The target is an ABM domain-containing protein from Burkholderiales, or one domain of it: MRVRSLLSLRVHPGQREAAAQAFARRRVLEECAEAIPGFLGGELMLSQDDPDLMYVSALWDGEASYRQWLASPVRAAQGPHLAIFLAQAPSSTLLEMAHSCNAPP

The starting design is a 93-residue minibinder: MSEEQKKRIEELLKEAEKLLEKLKEKKEELEEEGADEEEIEKIEDDIFIAEVIKAILEYLLKNDDKNPEQLEKQLDNIQQVIIEIQAHYFGQQ

Structure prediction before any mutation:
Amino acid sequence: MRVRSLLSLRVHPGQREAAAQAFARRRVLEECAEAIPGFLGGELMLSQDDPDLMYVSALWDGEASYRQWLASPVRAAQGPHLAIFLAQAPSSTLLEMAHSCNAPP
Amino acid sequence: MSEEQKKRIEELLKEAEKLLEKLKEKKEELEEEGADEEEIEKIEDDIFIAEVIKAILEYLLKNDDKNPEQLEKQLDNIQQVIIEIQAHYFGQQ
């Protein structure tokens, strides 16, 4: 059913702020939402432990929607614009929701 | 890094600096011609990217890189972005 992707991005030292700004300016998540109906939302997150590390988390209505994104021309066009910041190849994993709990109001 | 990679970085840095100058001139022209907000925002984004490319290349020159294979891929990506921006505003060189 629902799956979560987690993309780990290591950037060149000193470039994380610029990388995060470029990600936002390029509208990476917004273009995904426009292109892929099964995209449910996502975040770009900065590691508080490692200043050169950031993550992209995205929620999908199923693995098929995530694979549709991976094959999308929209994603391919974004690729080089984000790759310039990366010190190494990104890594990703796809996660199934085993349990969740919302904090009480 | 090899001497060939160092020369490639220096050449790309010169191209990025030239691109940045041309983009700033183009932005002024677009503003004088009354270009719409989307056109101005687009070129501002490309100016930002050109400035970042310059900073990345300067960083790569100052740091004896430890992974020559990954450096080559990085330079390929940088070159591709420069070419795409140039083609969008100025056509092929």

The site on the target comprises a helical stretch from Gln15 to Arg25, another from Pro80 to Phe85, and loops carrying His12, Pro13 and Leu86 to Ala89. The binder's helix 2 lies across the first stretch and reaches Ile84, Phe85, His12 and Pro13, while its helix 3 follows the second stretch into the adjoining loop. All structures and binding effects here are computed from models, not measured. Each variant is built on and compared with the working design, the best one so far.

The first edit, I49M, replaces a helix 2 isoleucine that only grazes the target's Ala22 and Ile84. It is predicted to improve binding. Met49 packs against Ile84, probably because its longer, flexible side chain reaches a nonpolar surface that the branched isoleucine could not cover. The edit joins the working design.

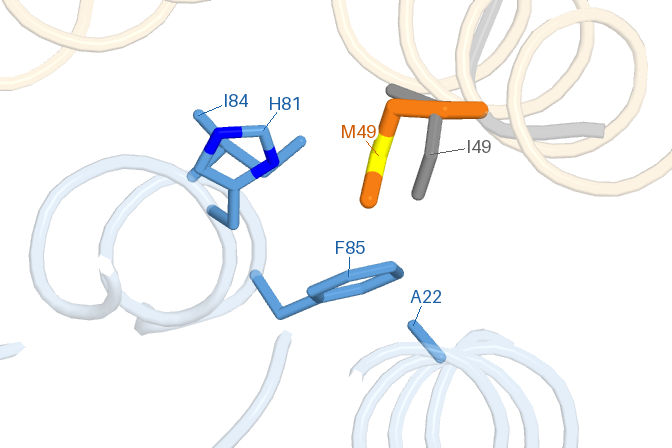
I49M beside the target's Ala22, His81, Ile84 and Phe85, with the old side chain gray, the new one orange and target residues blue. These views use one predicted model apiece and draw its polar contacts as dashes; some don't hold up in repeat predictions, and the text doesn't count them.

E44L/F48Y changes two residues of helix 2. Glu44 brushes the target's Arg25, and Phe48 lies against Ala18, Gln21, Ala22 and Arg25. The result is a large predicted loss. With no reliable pose, there are no new contacts to read. The tyrosine hydroxyl may be hard to accommodate, but the effect cannot be divided between the edits.

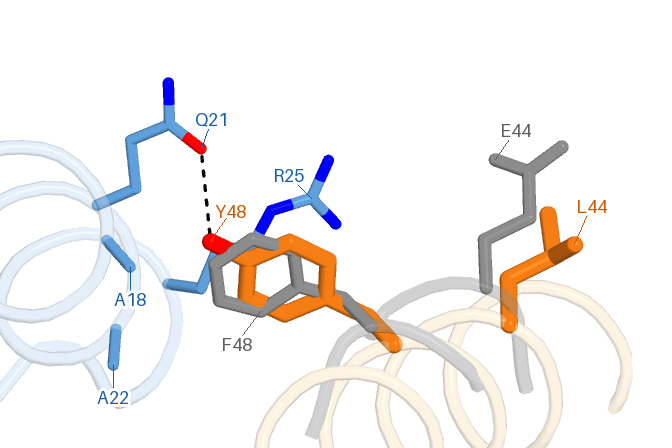
E44L/F48Y with the target's Ala18, Gln21, Ala22 and Arg25.

On helix 3, N77H puts a ring in place of an asparagine that touches the target's Pro80 and Ala83. This is predicted to impair binding. His77 keeps only the Ala83 contact, suggesting that the ring fits poorly where the helices approach each other.

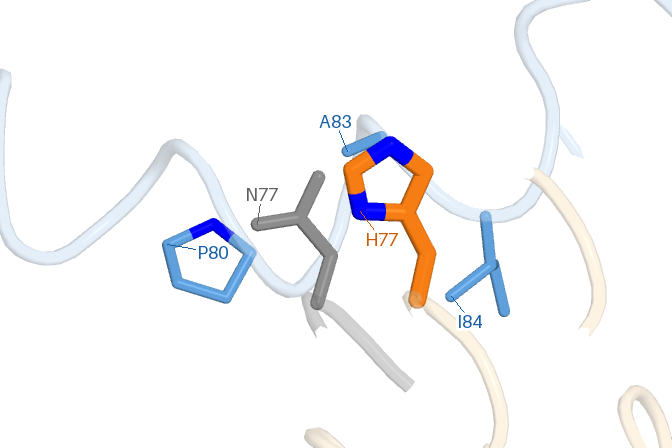
N77H with the target's Pro80, Ala83 and Ile84.

F48V/M49H alters both the phenylalanine on the target's Ala18 to Arg25 surface and the methionine on its Ile84. The pair is predicted to destabilize the complex severely, and the binder's placement becomes uncertain. Shrinking one nonpolar side chain and making its neighbor polar could each cost packing.

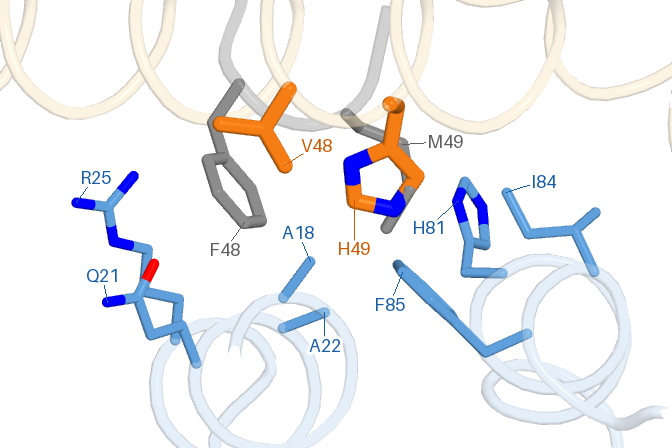
F48V/M49H with target residues including Ala18, Ala22, Arg25 and Ile84.

N77L offers the target's Pro80 and Ala83 a leucine instead of the asparagine. A large predicted loss follows. Leu77 touches Ala83 but not Pro80, and the binder's Ile56 picks up the target's His12 and Gln15. The leucine may be shifting the binder, so a nonpolar side chain is not enough here.

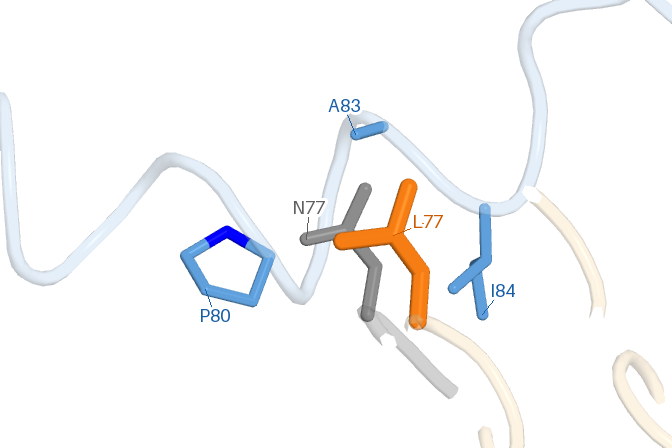
N77L with the target's Pro80, Ala83 and Ile84.

I56F enlarges a helix 2 residue that rests on the target's Ile84 and Phe85. It is predicted to impair binding greatly. Phe56 leaves both for His12 and Gln15. The binder's hydrogen bonds to the target backbone also rearrange: Gln74 moves from Ile84 to Leu86, and Gln70 replaces Lys66 at Ala87. The ring seems too large for the isoleucine's place.

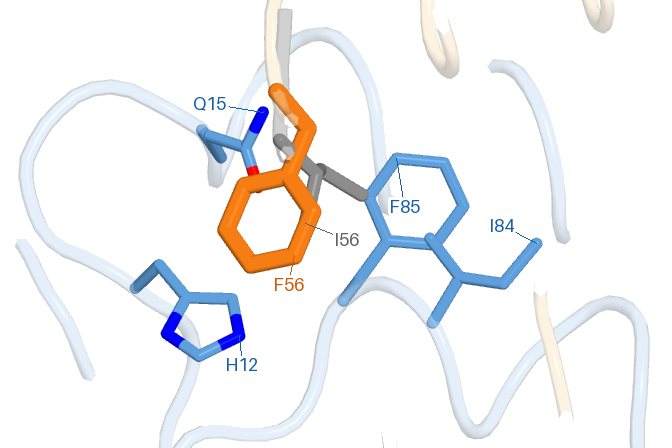
I56F with the target's His12, Gln15, Ile84 and Phe85.

Y59F/N77V removes the hydroxyl from a tyrosine that skims the target's His12 and Pro13, and substitutes valine for the asparagine on Pro80 and Ala83. This variant is predicted to destabilize the complex. Phe59 packs on Pro13 and Val77 retains the asparagine's partners, but the binder's Gln74 loses its bond to the Ile84 backbone. Valine's poor helix propensity may contribute, though neither edit is isolated.

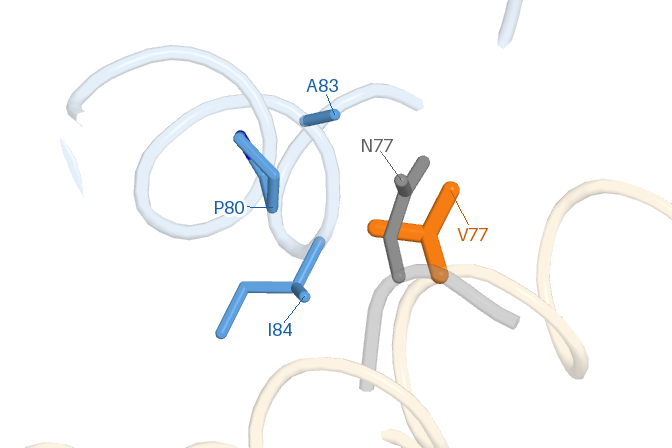
The N77V edit with the target's Pro80, Ala83 and Ile84.

Q74L replaces the helix 3 glutamine that hydrogen-bonds to the target's His12 and to the backbone of Ile84. Predicted binding is essentially unchanged. Leu74 packs against Ile84 and the binder's Ile56 gains His12, which may offset the lost bonds. The working design keeps glutamine.

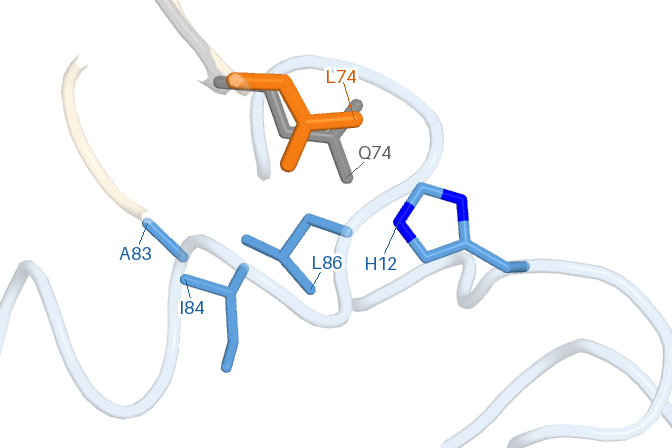
Q74L with the target's His12, Ala83, Ile84 and Leu86.

In L60P, the residue replaced is a helix 2 leucine in marginal contact with the target's His12. The outcome is a predicted loss. Pro60 makes no lasting contact, and the binder's Lys66 lets go of the Ala87 backbone. Proline lacks the amide hydrogen that a helix needs, so local distortion is a likely cause.

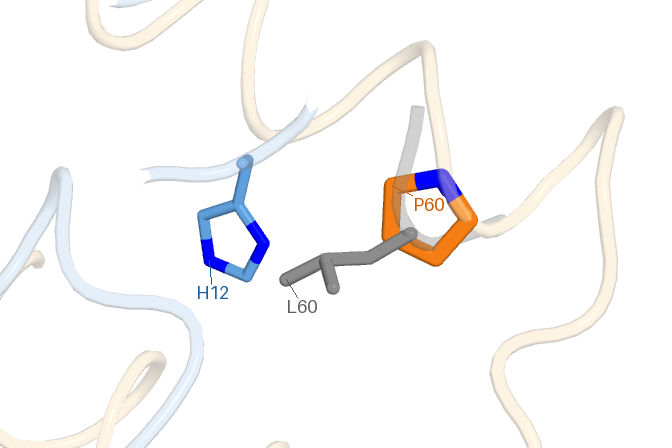
L60P with the target's His12.

Q74M exchanges the glutamine bonded to the target's His12 and Ile84 for methionine. It is predicted to impair binding. Met74 packs on His12, forming neither the glutamine's hydrogen bonds nor the leucine's contact with Ile84. Giving up those bonds may be tolerable only with suitable packing in return.

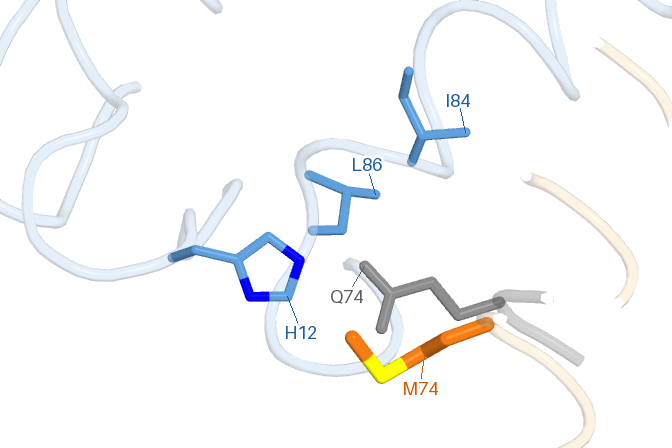
Q74M with the target's His12, Ile84 and Leu86.

E84R reverses the charge of the binder's Glu84, which hydrogen-bonds to the target's His81 from helix 3. The edit is predicted to destabilize the complex strongly. Arg84 lies against Pro80 instead, and the binder's Gln74 loses its backbone bond to the target's Ile84. Arginine cannot accept a hydrogen bond as a carboxylate does, which probably matters beside this histidine.

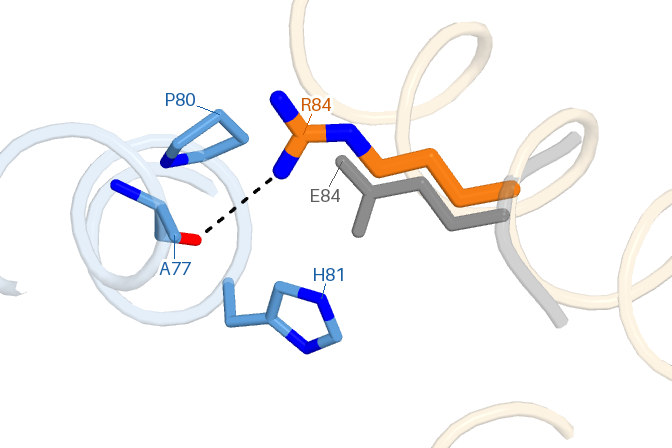
E84R with the target's Ala77, Pro80 and His81.

F48H/N77I replaces the phenylalanine covering the target's Ala18 to Arg25 surface and the asparagine on Pro80 and Ala83. Together the edits give a predicted loss. His48 touches only Ala18, while Ile77 meets Ala83 and Ile84. The binder's Asp45 also stops packing on Arg25, and its Ile56 leaves Ile84. Helix 2 appears less well seated, though either edit could be responsible.

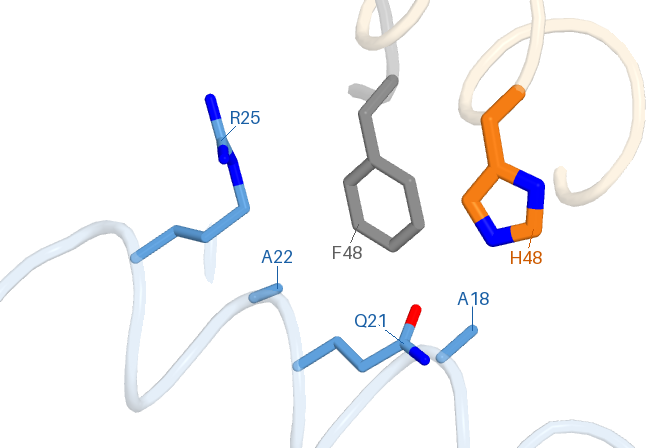
The F48H edit with the target's Ala18, Gln21, Ala22 and Arg25.

D45P changes a helix 2 aspartate that packs against the target's Arg25 and forms a salt bridge with it. This is predicted to impair binding. Pro45 still touches the arginine but cannot pair with its charge, and it may strain the helix as well.

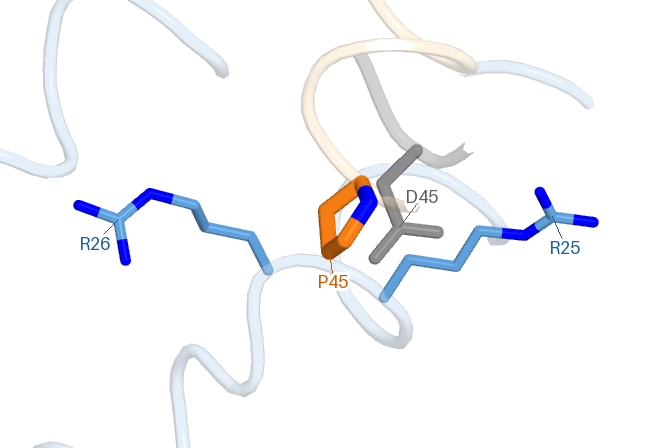
D45P with the target's Arg25 and Arg26.

E44D/E84N shortens two binder glutamates, the first just reaching the target's Arg25 and the second bonded to His81. The predicted loss is large. Asp44 remains in faint contact with Arg25, whereas Asn84 has no consistent partner and the binder's Gln80 slips off the target's Pro80. Given E84R, the missing His81 bond is the likelier cause, although both edits may contribute.

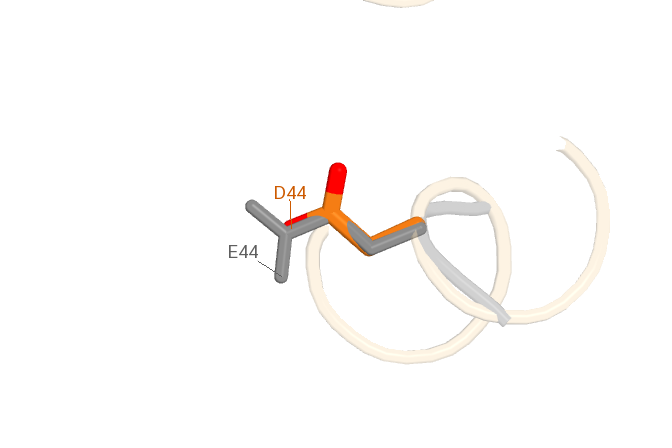
The E44D edit, with no target residue near enough to be drawn.

F48V is next tested alone, replacing the ring that spans the target's Ala18, Gln21, Ala22 and Arg25. It is predicted to impair binding severely. Val48 holds none of these contacts, and on helix 3 the binder's Gln74 loses His12 and its Asn77 loses Ala83. The broad ring probably seats the whole binder, and its removal could account for the earlier F48V/M49H result.

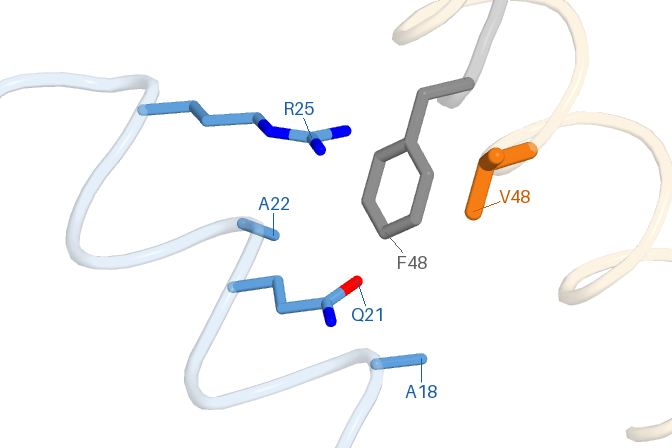
F48V with the target's Ala18, Gln21, Ala22 and Arg25.

Q80Y places an aromatic ring on helix 3, where the binder's Gln80 touches the target's Pro80. It is predicted to stabilize the complex. Tyr80 keeps that partner, and the binder's Lys66 gains packing on His12. Aromatic faces stack well on proline rings, which plausibly explains the gain. The working design now carries I49M/Q80Y.

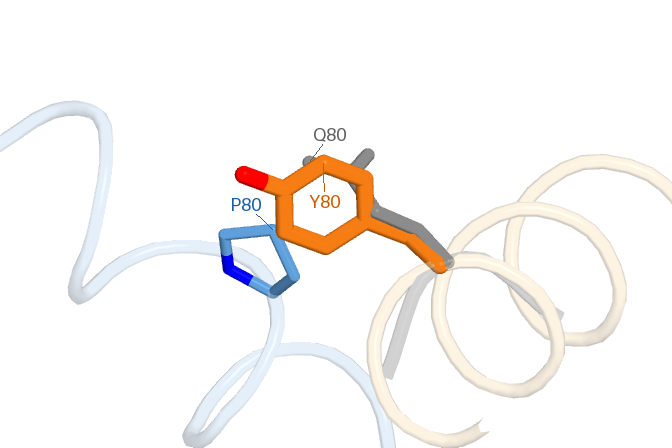
Q80Y with the target's Pro80.

D45L substitutes leucine for the aspartate paired with the target's Arg25. The variant shows a predicted loss. Leu45 packs on both Arg25 and Arg26, and the binder's Glu44 gains a backbone hydrogen bond with Arg25, but these apparently fail to repay the salt bridge.

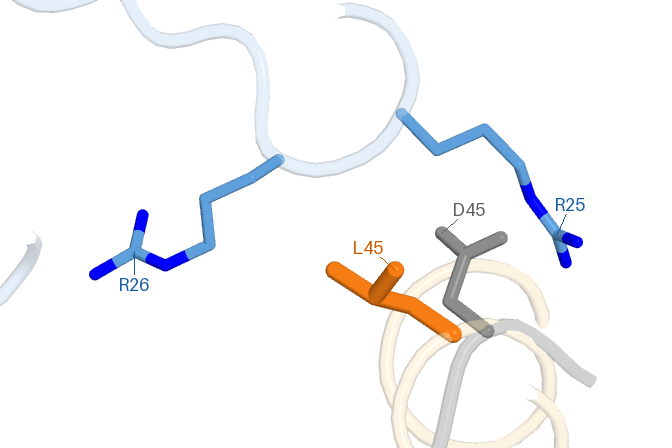
D45L with the target's Arg25 and Arg26.

D45M tries a more flexible side chain in place of the same salt-bridging aspartate. It is predicted to destabilize the complex. Met45 also lies against the target's Arg25 and Arg26. Proline, leucine and methionine all keep contact while giving up the charge, which points to the charge as the valuable feature.

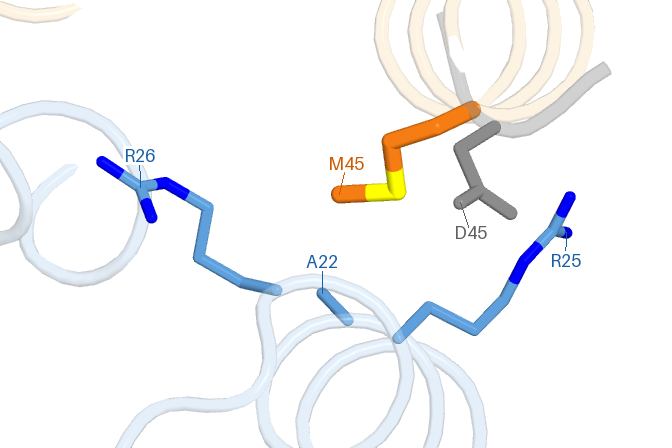
D45M with the target's Ala22, Arg25 and Arg26.

K66L/N77A replaces a loop lysine that packs on the target's His12 and hydrogen-bonds to the backbone of Leu86 and Ala87, along with the asparagine that now touches only Ala83. The result is a large predicted gain. Leu66 scarcely meets His12, but Ala77 packs against Pro80, Ala83 and Ile84. Elsewhere on the binder, Tyr59 settles on Pro13, Leu60 settles on His12, and Gln70 bonds to the Leu86 backbone. Small, helix-favoring alanine may let the helices draw closer, consistent with the losses in every variant that put a larger residue at 77. Since the edits come together, neither can be credited alone. Both are retained.

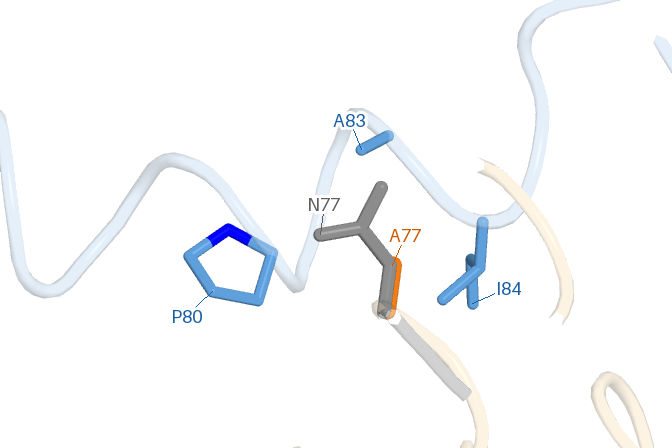
The N77A edit with the target's Pro80, Ala83 and Ile84.

The best design overall, I49M/K66L/N77A/Q80Y, has a confidently modelled interface and is predicted to bind much better than the starting design: MSEEQKKRIEELLKEAEKLLEKLKEKKEELEEEGADEEEIEKIEDDIFMAEVIKAILEYLLKNDDLNPEQLEKQLDAIQYVIIEIQAHYFGQQ

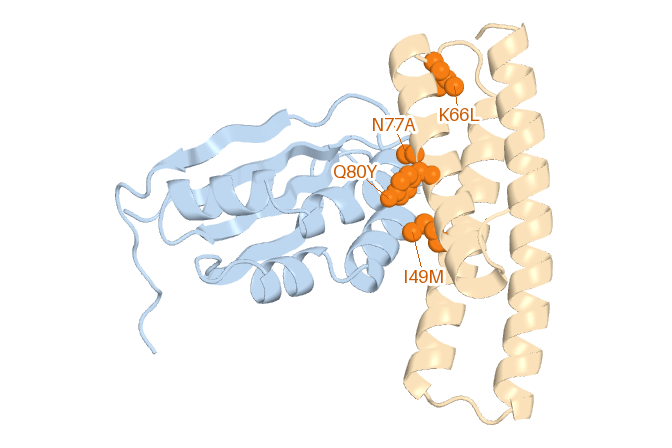
The whole final complex, with the target pale blue, the binder pale orange and the side chains that differ from the start shown as orange spheres.

Against this target, the predictions favor closely fitted nonpolar packing bordered by specific polar contacts. On the binder's helix 2, they favor phenylalanine at 48 across the target's Ala18 to Arg25 surface, methionine at 49 against Ile84, and isoleucine at 56 on Ile84 and Phe85. An acidic residue is preferred at either end of the interface, with the binder's Asp45 facing Arg25 and its Glu84 facing His81.

On helix 3, the predictions favor tyrosine at 80 against the target's Pro80 and alanine at 77, the latter tested only with leucine at 66. The binder's Gln70 and Gln74 supply hydrogen bonds to the target backbone between Ile84 and Ala89, although leucine does about as well at 74. The changes to avoid are shrinking the ring at 48, adding bulk at 56 or 77, giving up the carboxylate at 45 or 84, and putting proline into helix 2.